A tryptophan sits on a helix of this putative conserved cation transport regulator from bacteria, with a cluster of prolines to one side and arginines and lysines nearby. That mixed surface is the site for a 76-residue minibinder. Every structure and binding effect described here comes from prediction, and none from measurement.

Target sequence: MPYAEIDNLPPPVRAHLPLHALEIYRAAFNHAWTQYAARGPLERERIAHRVAWAAVKHKYEKVGEAWLPRAYD

Starting binder: SEEEVIEKLIEKVKAAKSADEAVDLIKKAVKENNFLLTIDEDDDNYMFLIYSKKDENKRLAFILVDKDKLTSYYSQ

Structure prediction before any mutation:
Amino acid sequence: MPYAEIDNLPPPVRAHLPLHALEIYRAAFNHAWTQYAARGPLERERIAHRVAWAAVKHKYEKVGEAWLPRAYD
Amino acid sequence: SEEEVIEKLIEKVKAAKSADEAVDLIKKAVKENNFLLTIDEDDDNYMFLIYSKKDENKRLAFILVDKDKLTSYYSQ
Repeated sequence: MPYAEIDNLPPPVRAHLPLHALEIYRAAFNHAWTQYAARGPLERERIAHRVAWAAVKHKYEKVGEAWLPRAYD
Repeated sequence: SEEEVIEKLIEKVKAAKSADEAVDLIKKAVKENNFLLTIDEDDDNYMFLIYSKKDENKRLAFILVDKDKLTSYYSQ
């Protein structure tokens, strides 16, 4: 279930994130999907989504309905 | 069919008036149809994965519910 392109990401994810955040999501999801290959499919996907969201939130924050790059520095 | 159940569930979730109502609808459908469910929550979202018990590789739905704006989507 790795995502070759951002257009392949689930509609809920695509609806919520700007382009650069989607690239972060896709890369982190695919990496975690590979790392957790020994898990059952449900748990593997759950972990991969959770890792992907954490990666996005490291760089982006939700401000109102928009996701903006963090201005921490 | 599992697909028809999920289509009807998504229609109900989209019509839900709160995130709590959406959660309840999803849990009810899962229980009534003997599906597998995981729920993840963070500050911004609930995330639901629904899988078939008949085929462990069959994802039935991925539903994201935004806590600030009630939005929901699914993927099979």

The binder lays four strands across the site. Mutations are always in the binder, and each variant is compared with the reference, the best design so far.

The first variant combines Leu36→Trp, Asp43→Glu and Tyr51→Gln. Leu36 and Asp43 only graze the target, while Tyr51 rests on target Pro41 and Leu42 and hydrogen-bonds to Glu45. In the prediction, it behaves as a badly compromised binder. No reliable complex emerges, so losing the ring is a suspect but cannot be singled out.

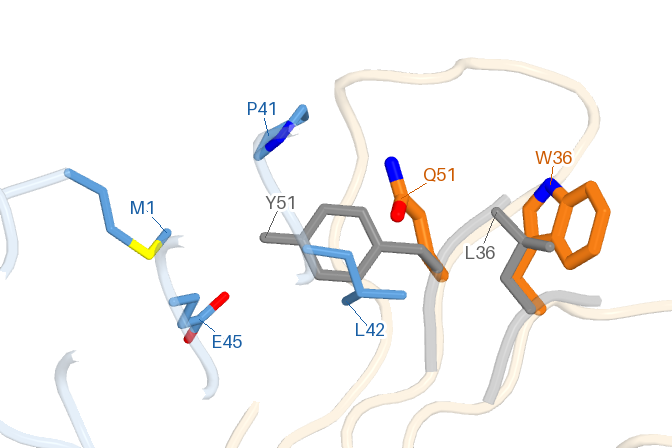
Tyr51→Gln and Leu36→Trp near target Pro41, Leu42 and Glu45, with old side chains gray, new ones orange and target residues blue. In every panel, a dashed line is a polar contact in that particular model; a bond that most other predictions lack is treated as absent in the text.

Next come Asp44→Glu, Arg59→Leu and Phe62→Ala. Asp44 and Arg59 form salt bridges with target Lys57 and Glu45 respectively, and Phe62 lies against target Pro10, Pro12, Val13 and His49. The predicted binding outlook is strongly negative. The binder docks differently, with Leu59 on target Ala28 and His31, perhaps because several anchors change at once.

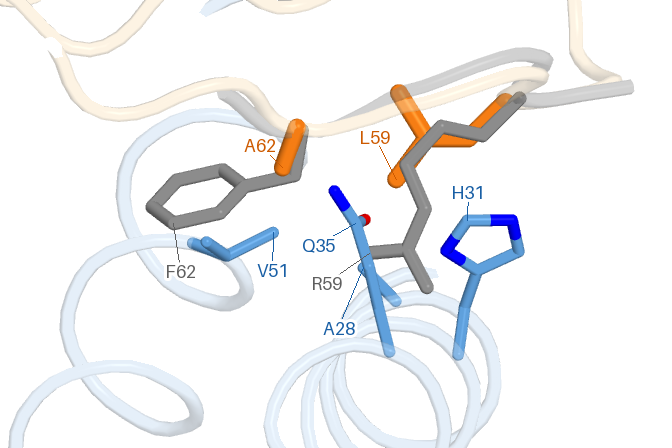
Phe62→Ala and Arg59→Leu, old binder superimposed, with target Ala28, His31, Gln35 and Val51.

Asp40→Ala, Phe62→Gln and Asp66→Asn replace the same ring and two acids, which pair with target Arg46 and Lys62 respectively. The likely effect is much weaker predicted binding. The pose becomes uncertain, plausibly because neutral side chains cannot sustain those salt bridges.

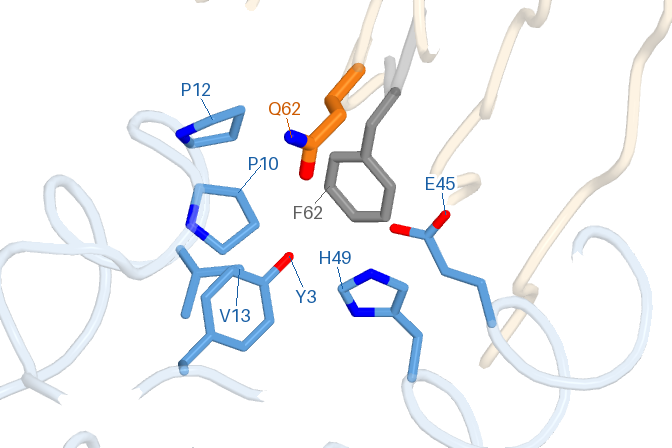
Phe62→Gln with target Pro10, Pro12, Val13 and His49.

Tyr51→Phe, Glu56→Ser and Phe62→Leu alter both of those aromatic contacts, plus a loop residue touching target Pro41. Computed against the reference, binding is about flat. Phe51 still packs on target Leu42 and Glu45, and Leu62 on Pro10, Pro12 and His49. The tyrosine's hydrogen bond appears dispensable here.

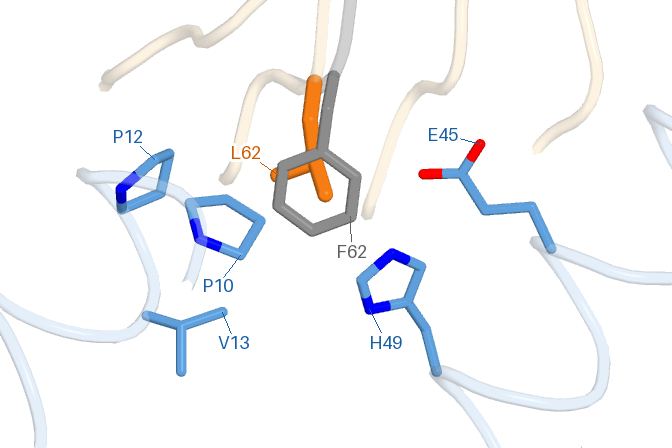
Phe62→Leu with target Pro10, Pro12, Val13 and His49.

Val13→Ile changes a helix residue with no lasting target contact, and Asn45→Gln lengthens a strand residue that brushes target His16 and Trp53. This variant behaves as an improved binder in the model and becomes the reference. Gln45 now packs on target Trp53, while Ile13 stays off the interface. The extra methylene probably lets a neutral amide reach the indole ring, though neither mutation is tested alone.

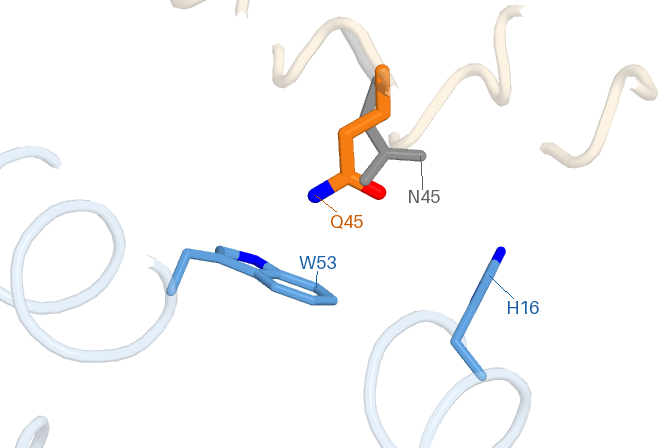
Asn45→Gln with target His16 and Trp53.

Asp44→Trp, Arg59→Glu and Phe62→Met revisit the salt bridges to target Lys57 and Glu45 and the ring on the proline patch. The computed outlook is sharply negative. The binder shifts, placing Met62 on target Leu42 and Glu45. In the original pose Glu59 would face another acid, which may encourage the move.

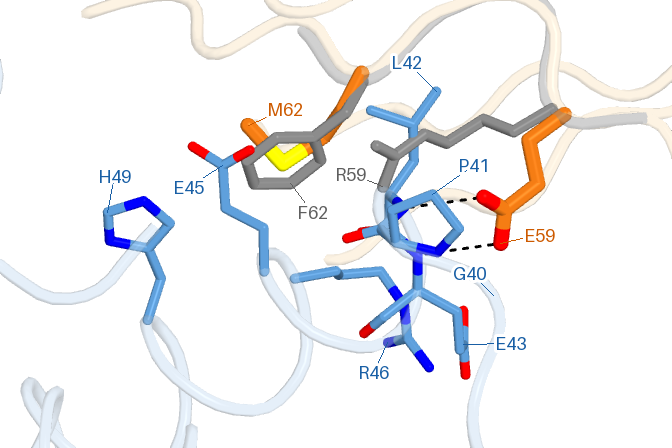
Phe62→Met and Arg59→Glu, old binder superimposed, with target Leu42, Glu43 and Glu45.

Lys14→Leu affects a helix position away from the interface, and Glu56→Lys reverses a charge beside target Pro41. Predicted binding gets neither stronger nor weaker, so the reference stays. Lys56 hardly reaches the proline, suggesting that this loop contact contributes little.

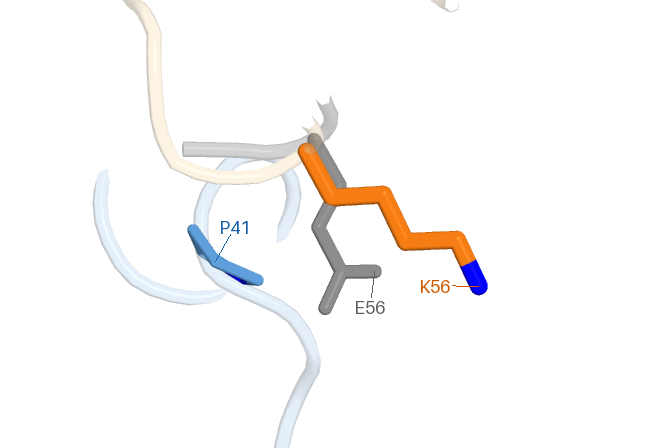
Glu56→Lys beside target Pro41.

Asp42→Asn, Gln45→Arg and Met47→Val change residues that meet target Lys57, Trp53 and His49, in that order. The computed outcome is strongly negative for binding. Asn42 loses the salt bridge, Val47 makes only glancing contact, and Arg45 sits near target Lys62. Trading an acid for a base probably suits this positive region poorly.

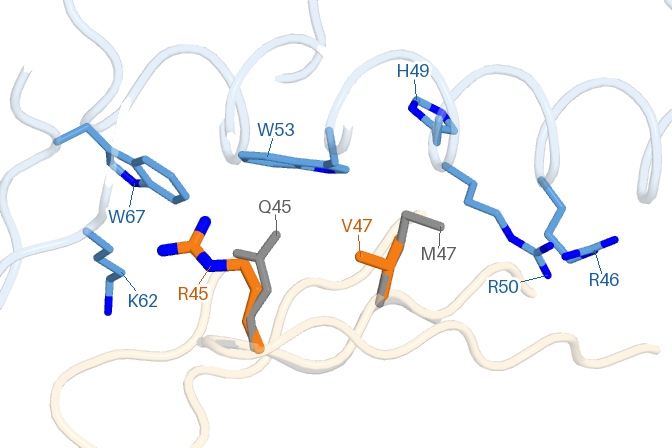
Gln45→Arg and Met47→Val with target His49, Trp53 and Lys62.

Tyr51→Gln returns with Asp66→Gly and Lys69→Arg. The tyrosine covers target Pro41 and Leu42, while Asp66 and Lys69 pair with target Lys62 and Glu65. The modelled result is a severely compromised binder. Gln51 keeps only Leu42, and both salt bridges vanish, so the grip seems to loosen at both ends of the site.

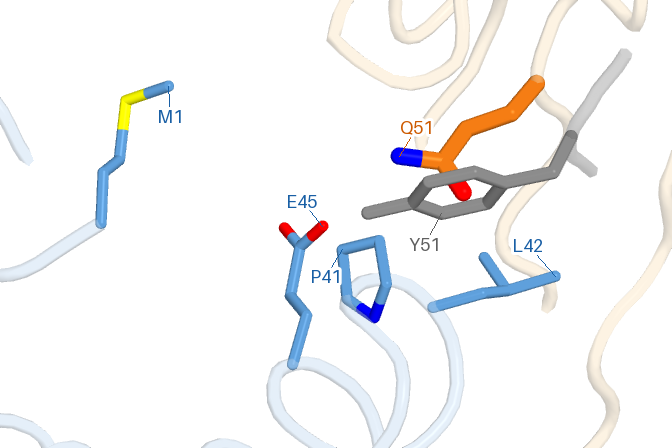
Tyr51→Gln with target Pro41, Leu42 and Glu45.

Glu56→Lys is now paired with Phe62→Asp, changing the loop at target Pro41 and the ring on the proline patch. The predicted outlook is neutral. Asp62 still touches target Pro10 and Pro12, and binder Arg59 gains a hydrogen bond to target Tyr3. The contacts do not fully explain this tolerance, but a ring at 62 is apparently optional.

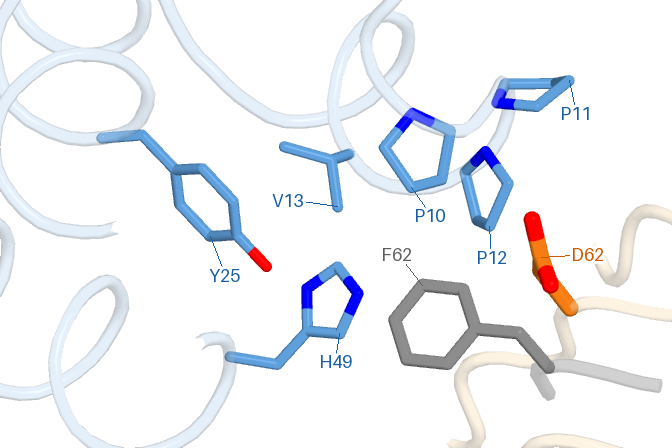
Phe62→Asp with target Pro10, Pro12, Val13 and His49.

Phe62→Trp enlarges that ring, and Tyr73→Arg replaces one lying on target Pro12 and Ala15. Binding is expected to get much weaker. Trp62 stays on the patch but loses Pro12, and Arg73 finds no stable partner. Excess bulk, the added positive charge or both could be responsible.

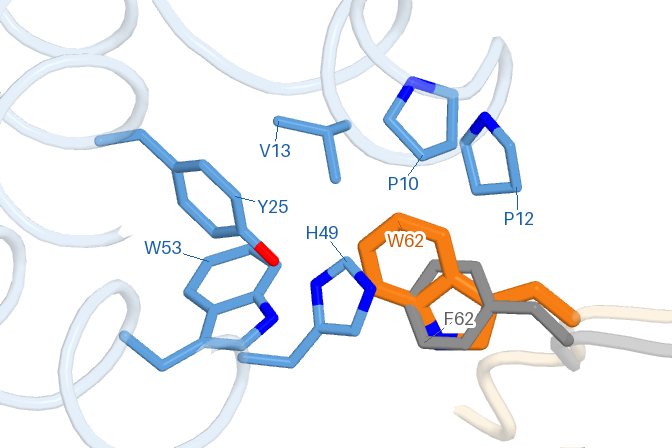
Phe62→Trp with target Pro10, Pro12, Val13 and His49.

Lys69→Arg alters the partner of target Glu65, and Thr71→Asn changes a residue with no persistent contact. Against the reference, the computed outcome is negative. Arg69 keeps the salt bridge and Asn71 remains unengaged, so the local contacts offer no clear explanation.

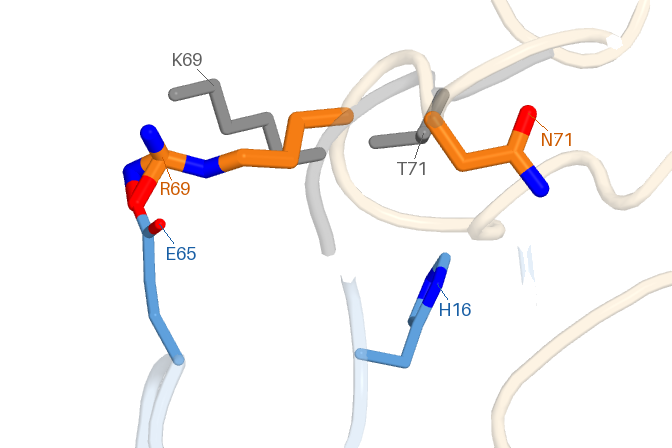
Lys69→Arg and Thr71→Asn with target His16 and Glu65.

Met47→Ile changes the residue on target His49, while Lys69→Ala trims the one paired with target Glu65. The variant is predicted to bind about as well as the reference and is not kept. Ile47 packs on target Trp53 instead, and binder Leu49 takes over His49. Ala69 still touches Glu65, and the lost salt bridge seems to matter little.

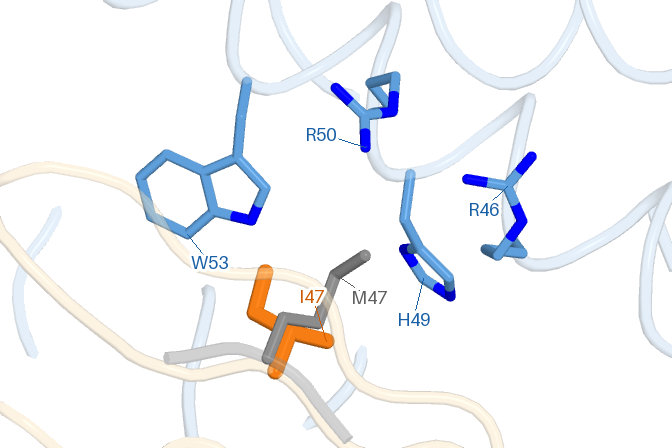
Met47→Ile with target His49 and Trp53.

Leu70→Gly, Ser72→Val and Tyr73→Asp all fall in the fourth strand, where of the three only Tyr73 has steady contacts, with target Pro12 and Ala15. The predicted outlook is positive, and this becomes the reference. Asp73 keeps Pro12 and hydrogen-bonds to target His16, while binder Thr71 gains a hydrogen bond to target Glu65. A short acid may suit the histidine, but the other two mutations could help by reshaping the strand.

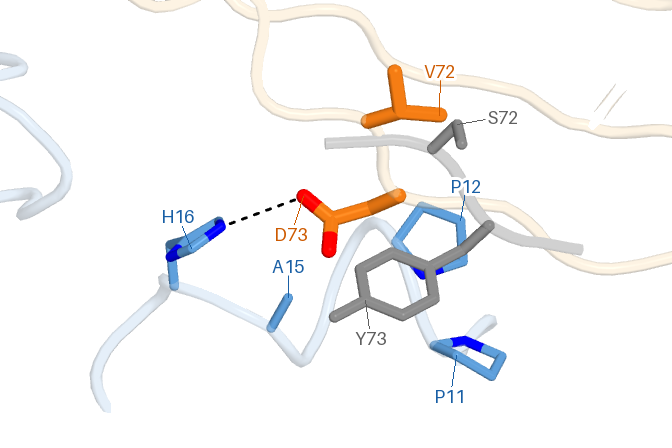
Tyr73→Asp and Ser72→Val with target Pro12, Ala15 and His16.

Asp40→Glu, Arg59→Leu and Asp73→Gln follow. Asp40 now bridges target Arg46 and Arg50, Arg59 pairs with target Glu45, and Asp73 bonds to target His16. The modelled effect is far weaker binding. Glu40 keeps only the Arg46 bridge and Leu59 loses contact, whereas Gln73 retains its hydrogen bond. The broken charge pairs are the likelier cause.

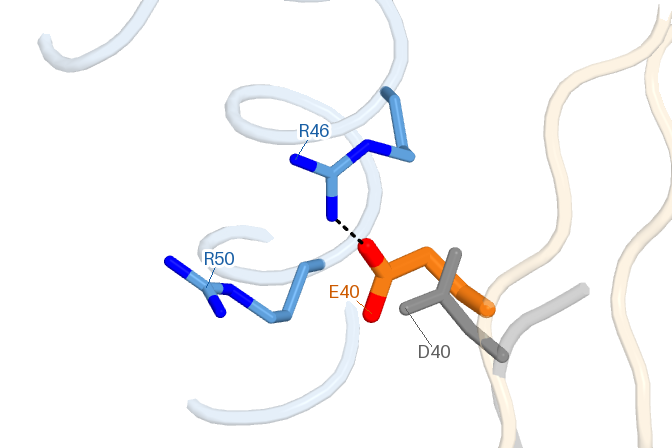
Asp40→Glu with target Arg46 and Arg50.

Asp40→Asn, Gln45→Phe and Tyr74→Lys change the acid at the target's arginines, the amide on its Trp53 and a ring skimming its Pro11 and Pro12. The computed outcome is negative for binding. Asn40 hydrogen-bonds to target Arg46, and Phe45 still packs on Trp53, but neither appears to make up for the missing salt bridges.

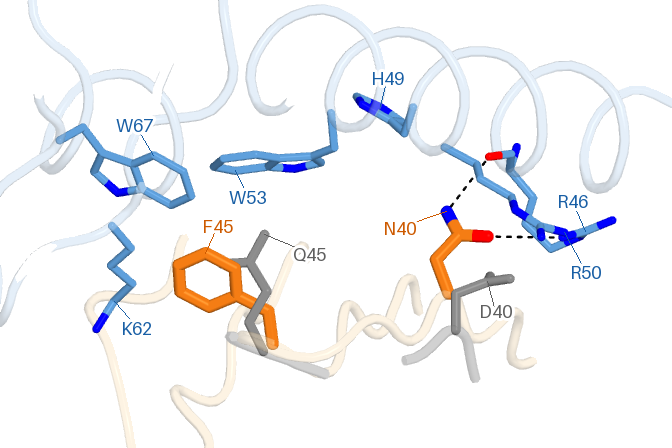
Asp40→Asn and Gln45→Phe with target Arg46, Arg50 and Trp53.

Gln45→Glu and Lys69→Leu replace residues resting on target Trp53 and Glu65. The prediction is a compromised binder. Both contacts survive, but binder Asp42 and Asp44 lose packing on target Lys57 and Trp67. Another acid beside those aspartates may unsettle their turn, although Leu69 could also contribute.

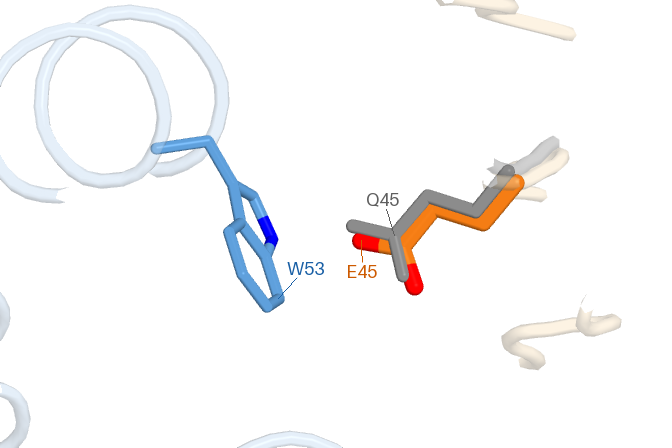
Gln45→Glu with target Trp53.

Tyr51→Thr, Arg59→Ser and Leu64→Asn remove the ring on target Pro41 and Leu42, the bridge to target Glu45, and a leucine touching target Pro12 and Trp53. The computed outlook is strongly negative. No dependable pose is found, presumably because small polar side chains replace too much packing and charge pairing together.

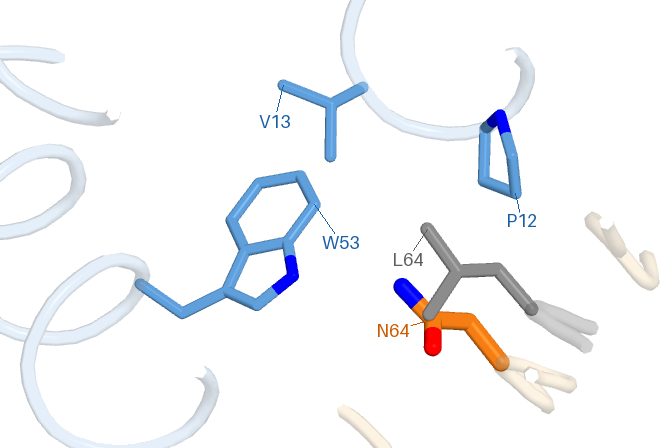
Leu64→Asn with target Pro12, Val13 and Trp53.

The best design carries Val13→Ile, Asn45→Gln, Leu70→Gly, Ser72→Val and Tyr73→Asp. It is predicted to bind far better than the start, with a confidently modelled interface.

Final binder: SEEEVIEKLIEKIKAAKSADEAVDLIKKAVKENNFLLTIDEDDDQYMFLIYSKKDENKRLAFILVDKDKGTVDYSQ

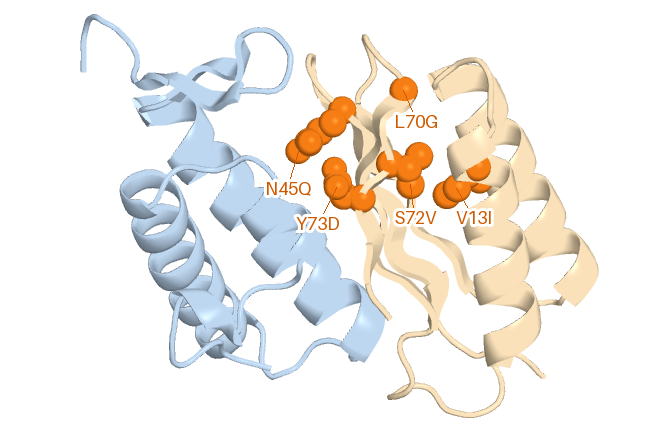
The final complex, target pale blue and binder pale orange, with side chains that differ from the start as orange spheres.

The predictions favor a binder that matches this target's charges: Asp40 against target Arg46 and Arg50, Asp42 and Asp44 against target Lys57, Asp66 against target Lys62, and Arg59 against target Glu45. Every variant that changes one of these fares worse, though always alongside other mutations.

Between the charges, they favor an aromatic ring at binder position 51 over target Leu42, a neutral glutamine at 45 on target Trp53, leucine at 64 between target Pro12 and Trp53, and aspartate at 73 beside target His16. Binder position 62 accepts Phe, Leu or even Asp, position 47 accepts Met or Ile, and position 56 is forgiving. The changes to avoid, on this computed evidence, are losing the ring at 51, neutralizing or lengthening Asp40, replacing Arg59, and placing arginine at 45, 69 or 73.